Interviewer: The target is a DUF1127 domain-containing protein from an unclassified Shimia: MAYAANSAPVAAPKASGFSAFIANLAERLRQYRVYRETYNELSALSDRELNDLGLSRSMIRRLAIEASQDA

The starting binder is a nanobody, numbered sequentially along its chain: QVQLVESGGALVQPGGSLRLSCAASGFSIKHRVARWYRQAPGKEREWVAGMVPGNGRTSYEDSVKGRFTISRDDARNTVYLQMNSLKPEDTAVYYCNVLKGGQYWGQGTQVTVSS

Here is the predicted structure of the unmutated complex.
Amino acid sequence: MAYAANSAPVAAPKASGFSAFIANLAERLRQYRVYRETYNELSALSDRELNDLGLSRSMIRRLAIEASQDA
Amino acid sequence: QVQLVESGGALVQPGGSLRLSCAASGFSIKHRVARWYRQAPGKEREWVAGMVPGNGRTSYEDSVKGRFTISRDDARNTVYLQMNSLKPEDTAVYYCNVLKGGQYWGQGTQVTVSS
Repeated sequence: MAYAANSAPVAAPKASGFSAFIANLAERLRQYRVYRETYNELSALSDRELNDLGLSRSMIRRLAIEASQDA
Repeated sequence: QVQLVESGGALVQPGGSLRLSCAASGFSIKHRVARWYRQAPGKEREWVAGMVPGNGRTSYEDSVKGRFTISRDDARNTVYLQMNSLKPEDTAVYYCNVLKGGQYWGQGTQVTVSS
């Protein structure tokens, strides 16, 4: 056999690995959507509204990341 | 069709307690900013309490700190405001607010603190 079955193709023993890859990709996309929504929603708040919540604009990115990981 | 419905408002005596509920439908409240506002007759609507996404940090207007607690039940898709040691100045219509691409408001629930 010129080649042993190698890892380059996503062939037969990779069926469960391919499903895990797709599931991981789907989770990354979900996290990105939560991140983007949270970032945009907090960014649209006024300075007064942020201050009421105990936030500054410098905290928005971190909060959006935290929300994406919790959801 | 996003909808918020408040409930739990009542007439109570000073020193009493109430728990307000804000049931959300049409979207999940998980990871969203939720807030309570109130409006007394003849006054502007004022912020009372808020909860931010992530670790669930909460914040409160000074006059309610230590008496009011905002919380959330993700399984019931509901935001709460536990109000203890109620005072006559807490009398107002209480409104729930949630951010989801914009601001959403409930219809309000009347809280009256009077002897």

Where does it sit?

Designer: On a mostly helical surface, where the target's acidic E37, E41, E49 and D52 lie among its hydrophobic V34, L42, L45, L53 and L55. All structures and binding outcomes here are predictions, with no measurements behind them.

Interviewer: In the binder's CDR3, G101 hydrogen-bonds through its backbone to target E41, and Q103 bonds to target E49. Rate G101->Y + Q103->K for predicted affinity.

Designer: Negative, most likely, so the start remains the baseline. Neither new residue keeps a steady contact, and binder R35 leaves target L53. Losing both hydrogen bonds probably explains it.

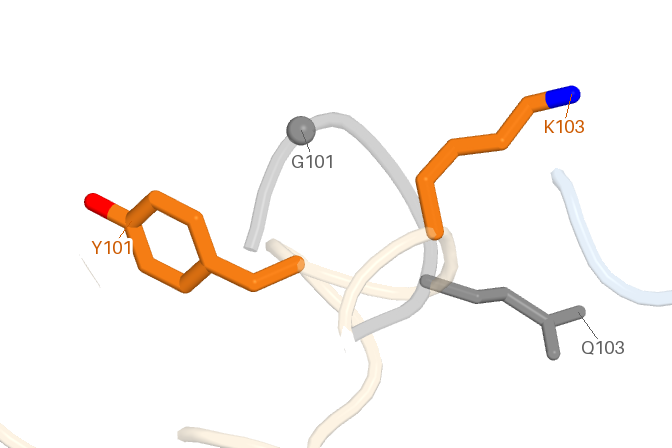
G101->Y + Q103->K, overlaid, with old side chains gray, new ones orange, and no target residues (otherwise blue) near enough to draw. These views use one predicted model apiece and draw its polar contacts as dashes; some don't hold up in repeat predictions, and the text doesn't count them.

Interviewer: S59 in CDR2 bonds to target D52's backbone and rests against target L53, while K100 in CDR3 grazes target E41. Does S59->R + K100->Y improve predicted recognition?

Designer: Yes, and it becomes the baseline. R59 both packs against target L53 and bonds to its backbone, and binder P53 gains target L42. Y100 still only grazes, so arginine's reach may be what helps, though neither change is isolated.

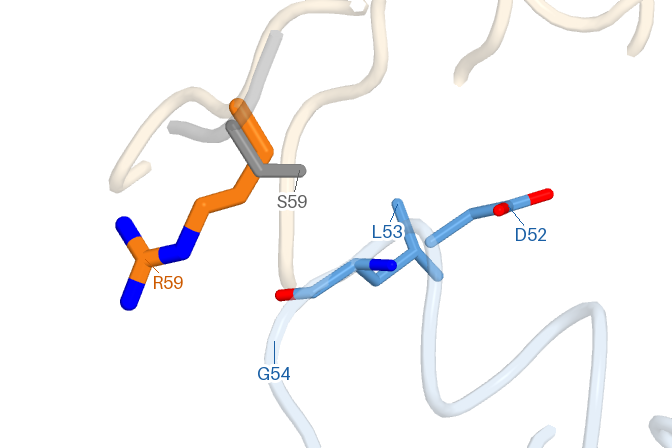
S59->R beside target D52, L53 and G54.

Interviewer: Binder G54 in CDR2 skims target E66, A67 and D70, and R59 holds target L53. In the model, does G54->Q + R59->H tighten or loosen the complex?

Designer: It loosens it greatly, leaving no reliable pose. Histidine may fall short of the backbone arginine reaches, or glutamine may crowd the loop.

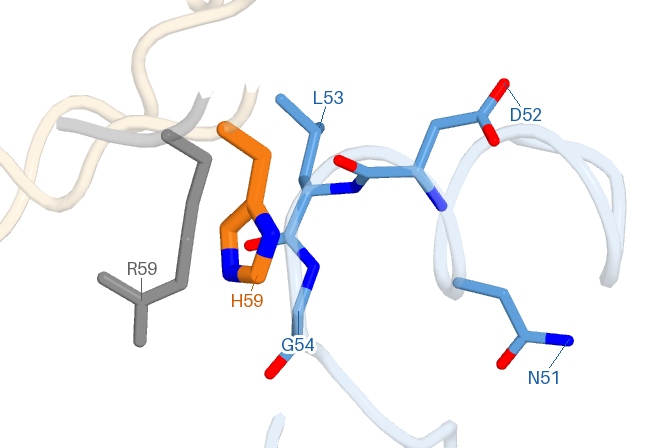
R59->H with target N51, D52, L53 and G54.

Interviewer: R32 in CDR1 forms salt bridges with target E37 and E41, and L99 in CDR3 lies against target E41 and L45. What would you anticipate from R32->L + L99->V, plus G54->T at that lightly touching glycine?

Designer: A steep decline in predicted binding, with no trustworthy placement. Leucine cannot pair with the glutamates and valine has less reach, but the blame can't be divided.

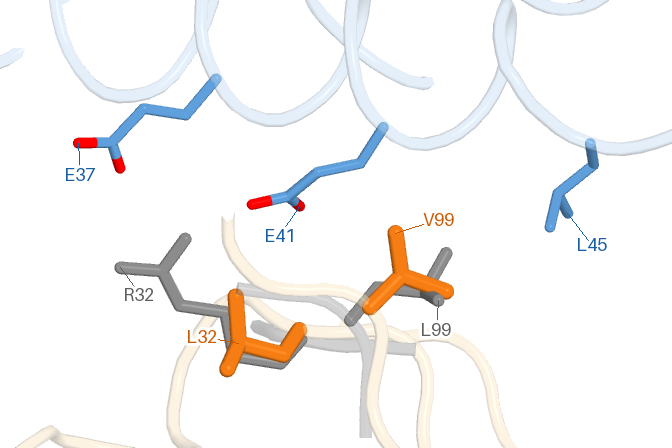
L99->V + R32->L on the baseline's pose, near target E37, E41 and L45.

Interviewer: R35 in CDR1 pairs with target E49 and touches target L53, while Y100 brushes target E41. How would you describe the predicted impact of R35->E + Y100->Q?

Designer: Strongly negative; the model can't place the binder confidently. Putting glutamate opposite target E49 plausibly turns attraction into repulsion.

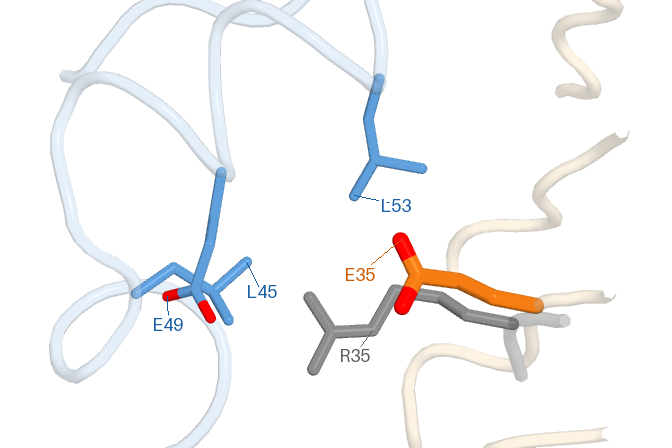
R35->E near target L45, E49 and L53.

Interviewer: Again, binder R32 bridges two target glutamates and binder G54 makes only glancing contact. Rate R32->P + G54->D.

Designer: Very negative for predicted affinity, and the pose shifts. D54 finds a salt bridge with target R62, and binder V33 meets target L53. But P32 holds nothing steadily, binder P53 loses its packing, and G101 loses its bond to target E41. One new bridge apparently can't repay all that.

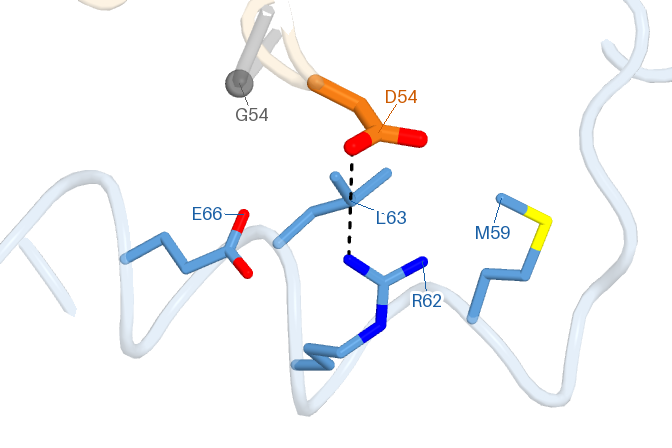
G54->D, with the old binder laid on the new pose, near target M59, R62, L63 and E66.

Interviewer: P53 in CDR2 nestles against target T38 and L42, and Y100 is at the fringe by target E41. Does P53->M + Y100->R improve recognition?

Designer: No, predicted recognition is far worse, and no dependable pose emerges. The starting binder accommodates a positive charge at 100, so I suspect the loss of proline's compact, rigid ring.

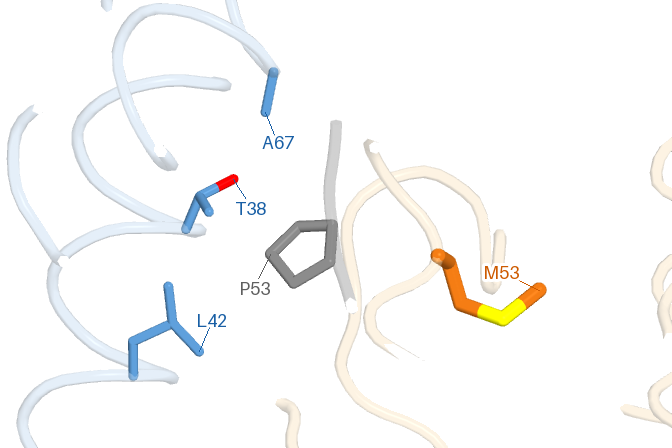
P53->M with target T38, L42 and A67.

Interviewer: Binder L99 covers target E41 and L45, and G101 bonds to that glutamate. Does L99->N + G101->N tighten or loosen the modelled complex?

Designer: It loosens it. Both asparagines make only faint contact. Binder R32 and R59 add some packing, but H31 and R35 lose some. A polar amide is probably a poor partner for target L45.

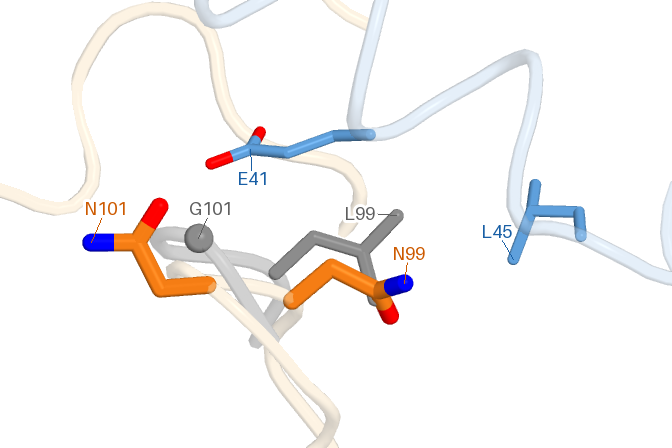
L99->N + G101->N beside target E41 and L45.

Interviewer: If you tried R32->L + Y100->G, replacing the binder's bridge to target E37 and E41 and its light touch on E41, what would you anticipate?

Designer: Much weaker predicted binding, without a credible pose. The lost salt bridges are the likelier cause, though glycine could also slacken CDR3.

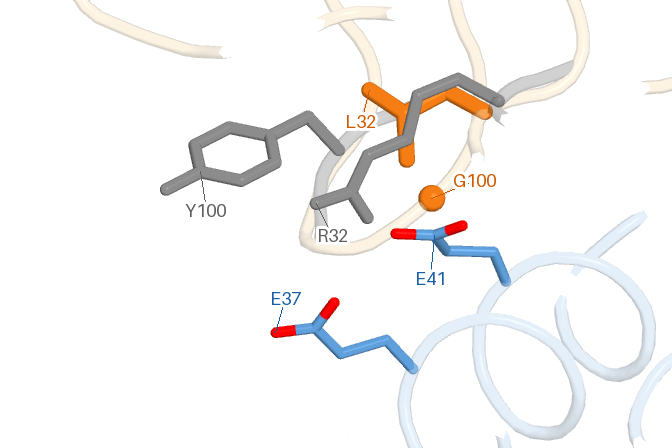
R32->L + Y100->G on the baseline's pose, with target E37 and E41.

Interviewer: A34 in CDR1 has no steady target contact, and L99 sits on target E41 and L45. Describe the impact of A34->L + L99->M.

Designer: Positive in the prediction, making this the baseline. M99 keeps both partners and L34 still has none. Binder V33 packs against target L42, while R35 slips off target L53. Flexible methionine may fit better, or leucine may brace the loop; the contacts don't settle it.

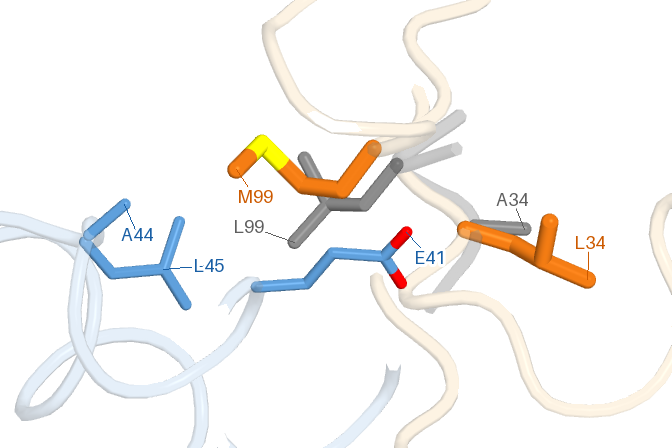
L99->M + A34->L near target E41, A44 and L45.

Interviewer: G50 in CDR2 just reaches target L53, and M99 lies over target E41 and L45. Rate G50->L + M99->L.

Designer: Sharply negative for predicted affinity, with the placement uncertain. Earlier baselines dock with leucine at 99, so I infer that position 50 lacks room for bulk.

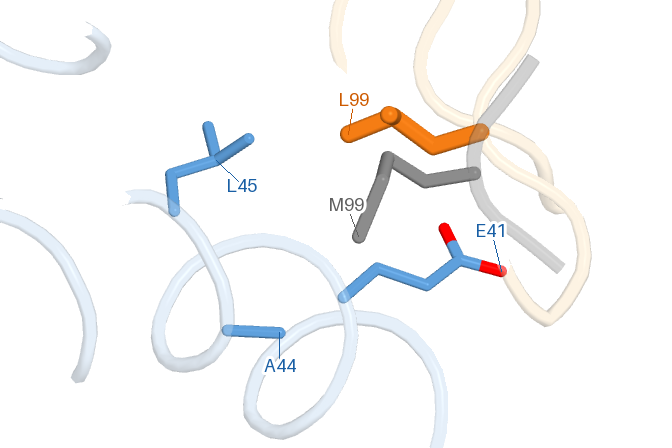
M99->L beside target E41, A44 and L45.

Interviewer: Does R32->V + G50->L + Y100->L improve recognition? That replaces the binder's double salt bridge and its slight contacts with target L53 and E41.

Designer: No, predicted recognition worsens greatly, and the model settles on no pose. Lost charge and crowding at 50 could both contribute.

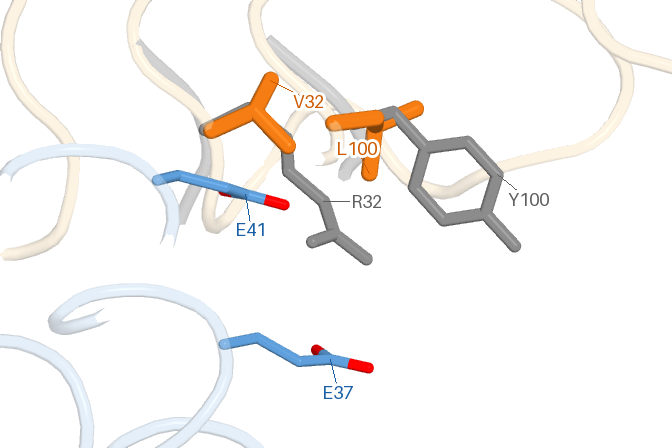
R32->V + Y100->L on the baseline's pose, near target E37 and E41.

Interviewer: Binder R35 pairs with target E49, while R57 in CDR2 has no lasting contact. Does R35->Y + R57->K tighten or loosen the modelled complex?

Designer: It loosens it severely, with no convincing pose. Lysine preserves the charge at 57, so suspicion falls on tyrosine, which cannot form the salt bridge.

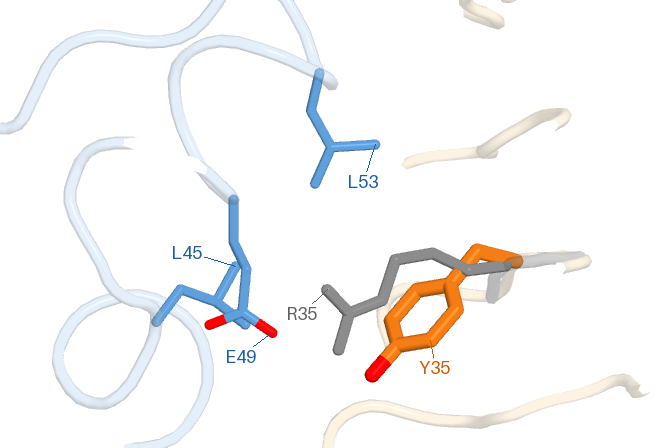
R35->Y on the baseline's pose, with target L45, E49 and L53.

Interviewer: S28 in CDR1 and G56 in CDR2 touch nothing steadily, and binder N55 skims target E66. What would you anticipate from S28->T + N55->D + G56->S?

Designer: A predicted improvement, which becomes the baseline. D55 grazes target L63 and the other two stay clear. Binder R35 and framework W47 pack against target L53, and R59 bonds to its backbone, though binder P53 loses target L42. The benefit seems indirect, perhaps through loop shape.

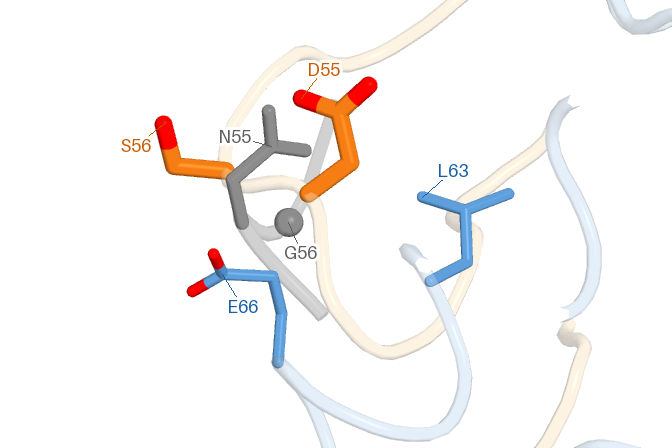
N55->D + G56->S near target L63 and E66.

Interviewer: H31 in CDR1 leans on target V34, binder P53 on target T38, and R59 grips target L53. Describe the impact of H31->K + P53->I + R59->Y.

Designer: Heavily negative for predicted binding, leaving the pose unresolved. Three fitted side chains go at once, so none can be singled out.

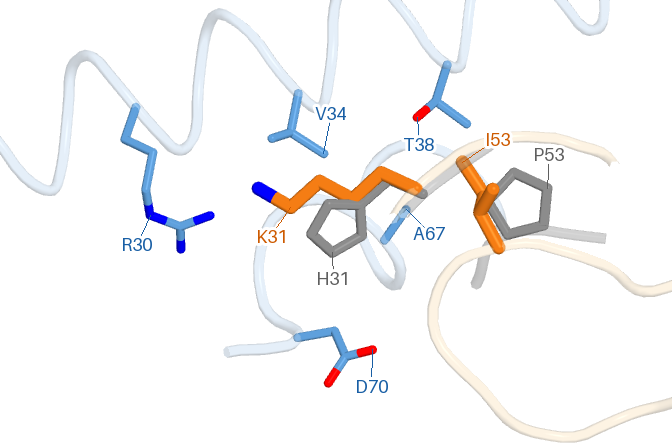
H31->K + P53->I on the baseline's pose, with target R30, V34, T38, A67 and D70.

Interviewer: V52 in CDR2 contacts target L53 and L55, M99 covers target E41 and L45, and G101 bonds to E41. Rate V52->M + M99->Y + G101->K.

Designer: Markedly negative for predicted affinity. M52 keeps both leucines, but Y99 trades target L45 for A44, K101 has no steady contact, and R59 loses its hydrogen bond. The larger side chains probably unseat CDR3.

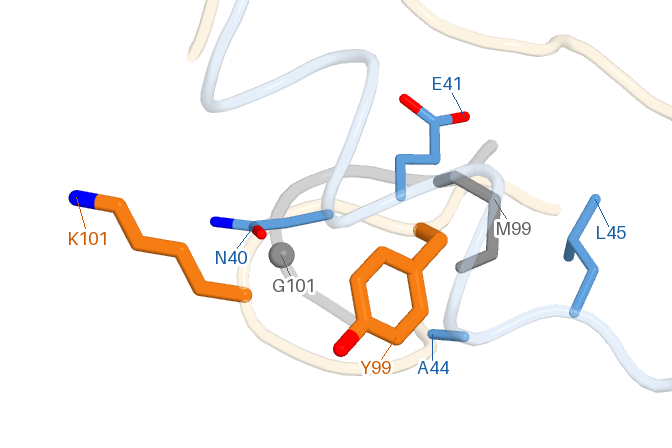
M99->Y + G101->K near target N40, E41, A44 and L45.

Interviewer: Which design comes out best?

Designer: The one carrying S28->T + A34->L + N55->D + G56->S + S59->R + L99->M + K100->Y, predicted to bind far better than the start, with a confidently modelled interface: QVQLVESGGALVQPGGSLRLSCAASGFTIKHRVLRWYRQAPGKEREWVAGMVPGDSRTRYEDSVKGRFTISRDDARNTVYLQMNSLKPEDTAVYYCNVMYGGQYWGQGTQVTVSS

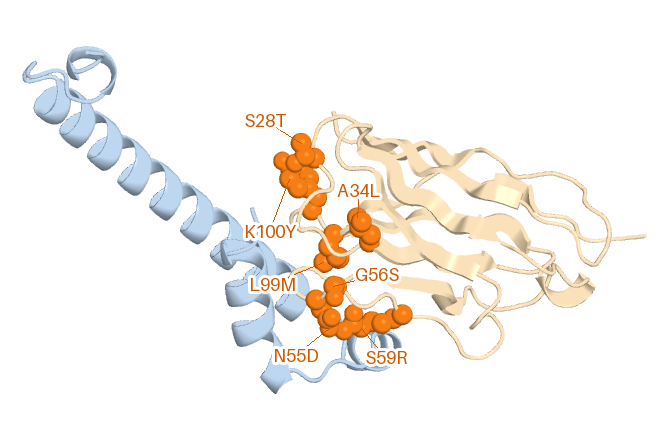
The final complex, target pale blue and binder pale orange, with side chains that differ from the start as orange spheres.

Interviewer: So what does this target want from a binder?

Designer: The predictions favor positive charge against its glutamates, with binder R32 facing target E37 and E41, and R35 facing target E49. They favor hydrophobic packing alongside: binder H31 on target V34, V33 on L42, P53 on T38, and methionine or leucine at 99 on L45. Target L53 is a hub, surrounded by binder R35, W47, V52 and R59, which also bonds to its backbone. Binder G101 and Q103 add hydrogen bonds to target E41 and E49.

They disfavor removing the charge at binder 32 or 35, replacing its P53 or R59, putting polar or aromatic residues at 99, and enlarging its glycines at 50, 54 and 101. Every variant combines changes, so these remain inferences about individual positions.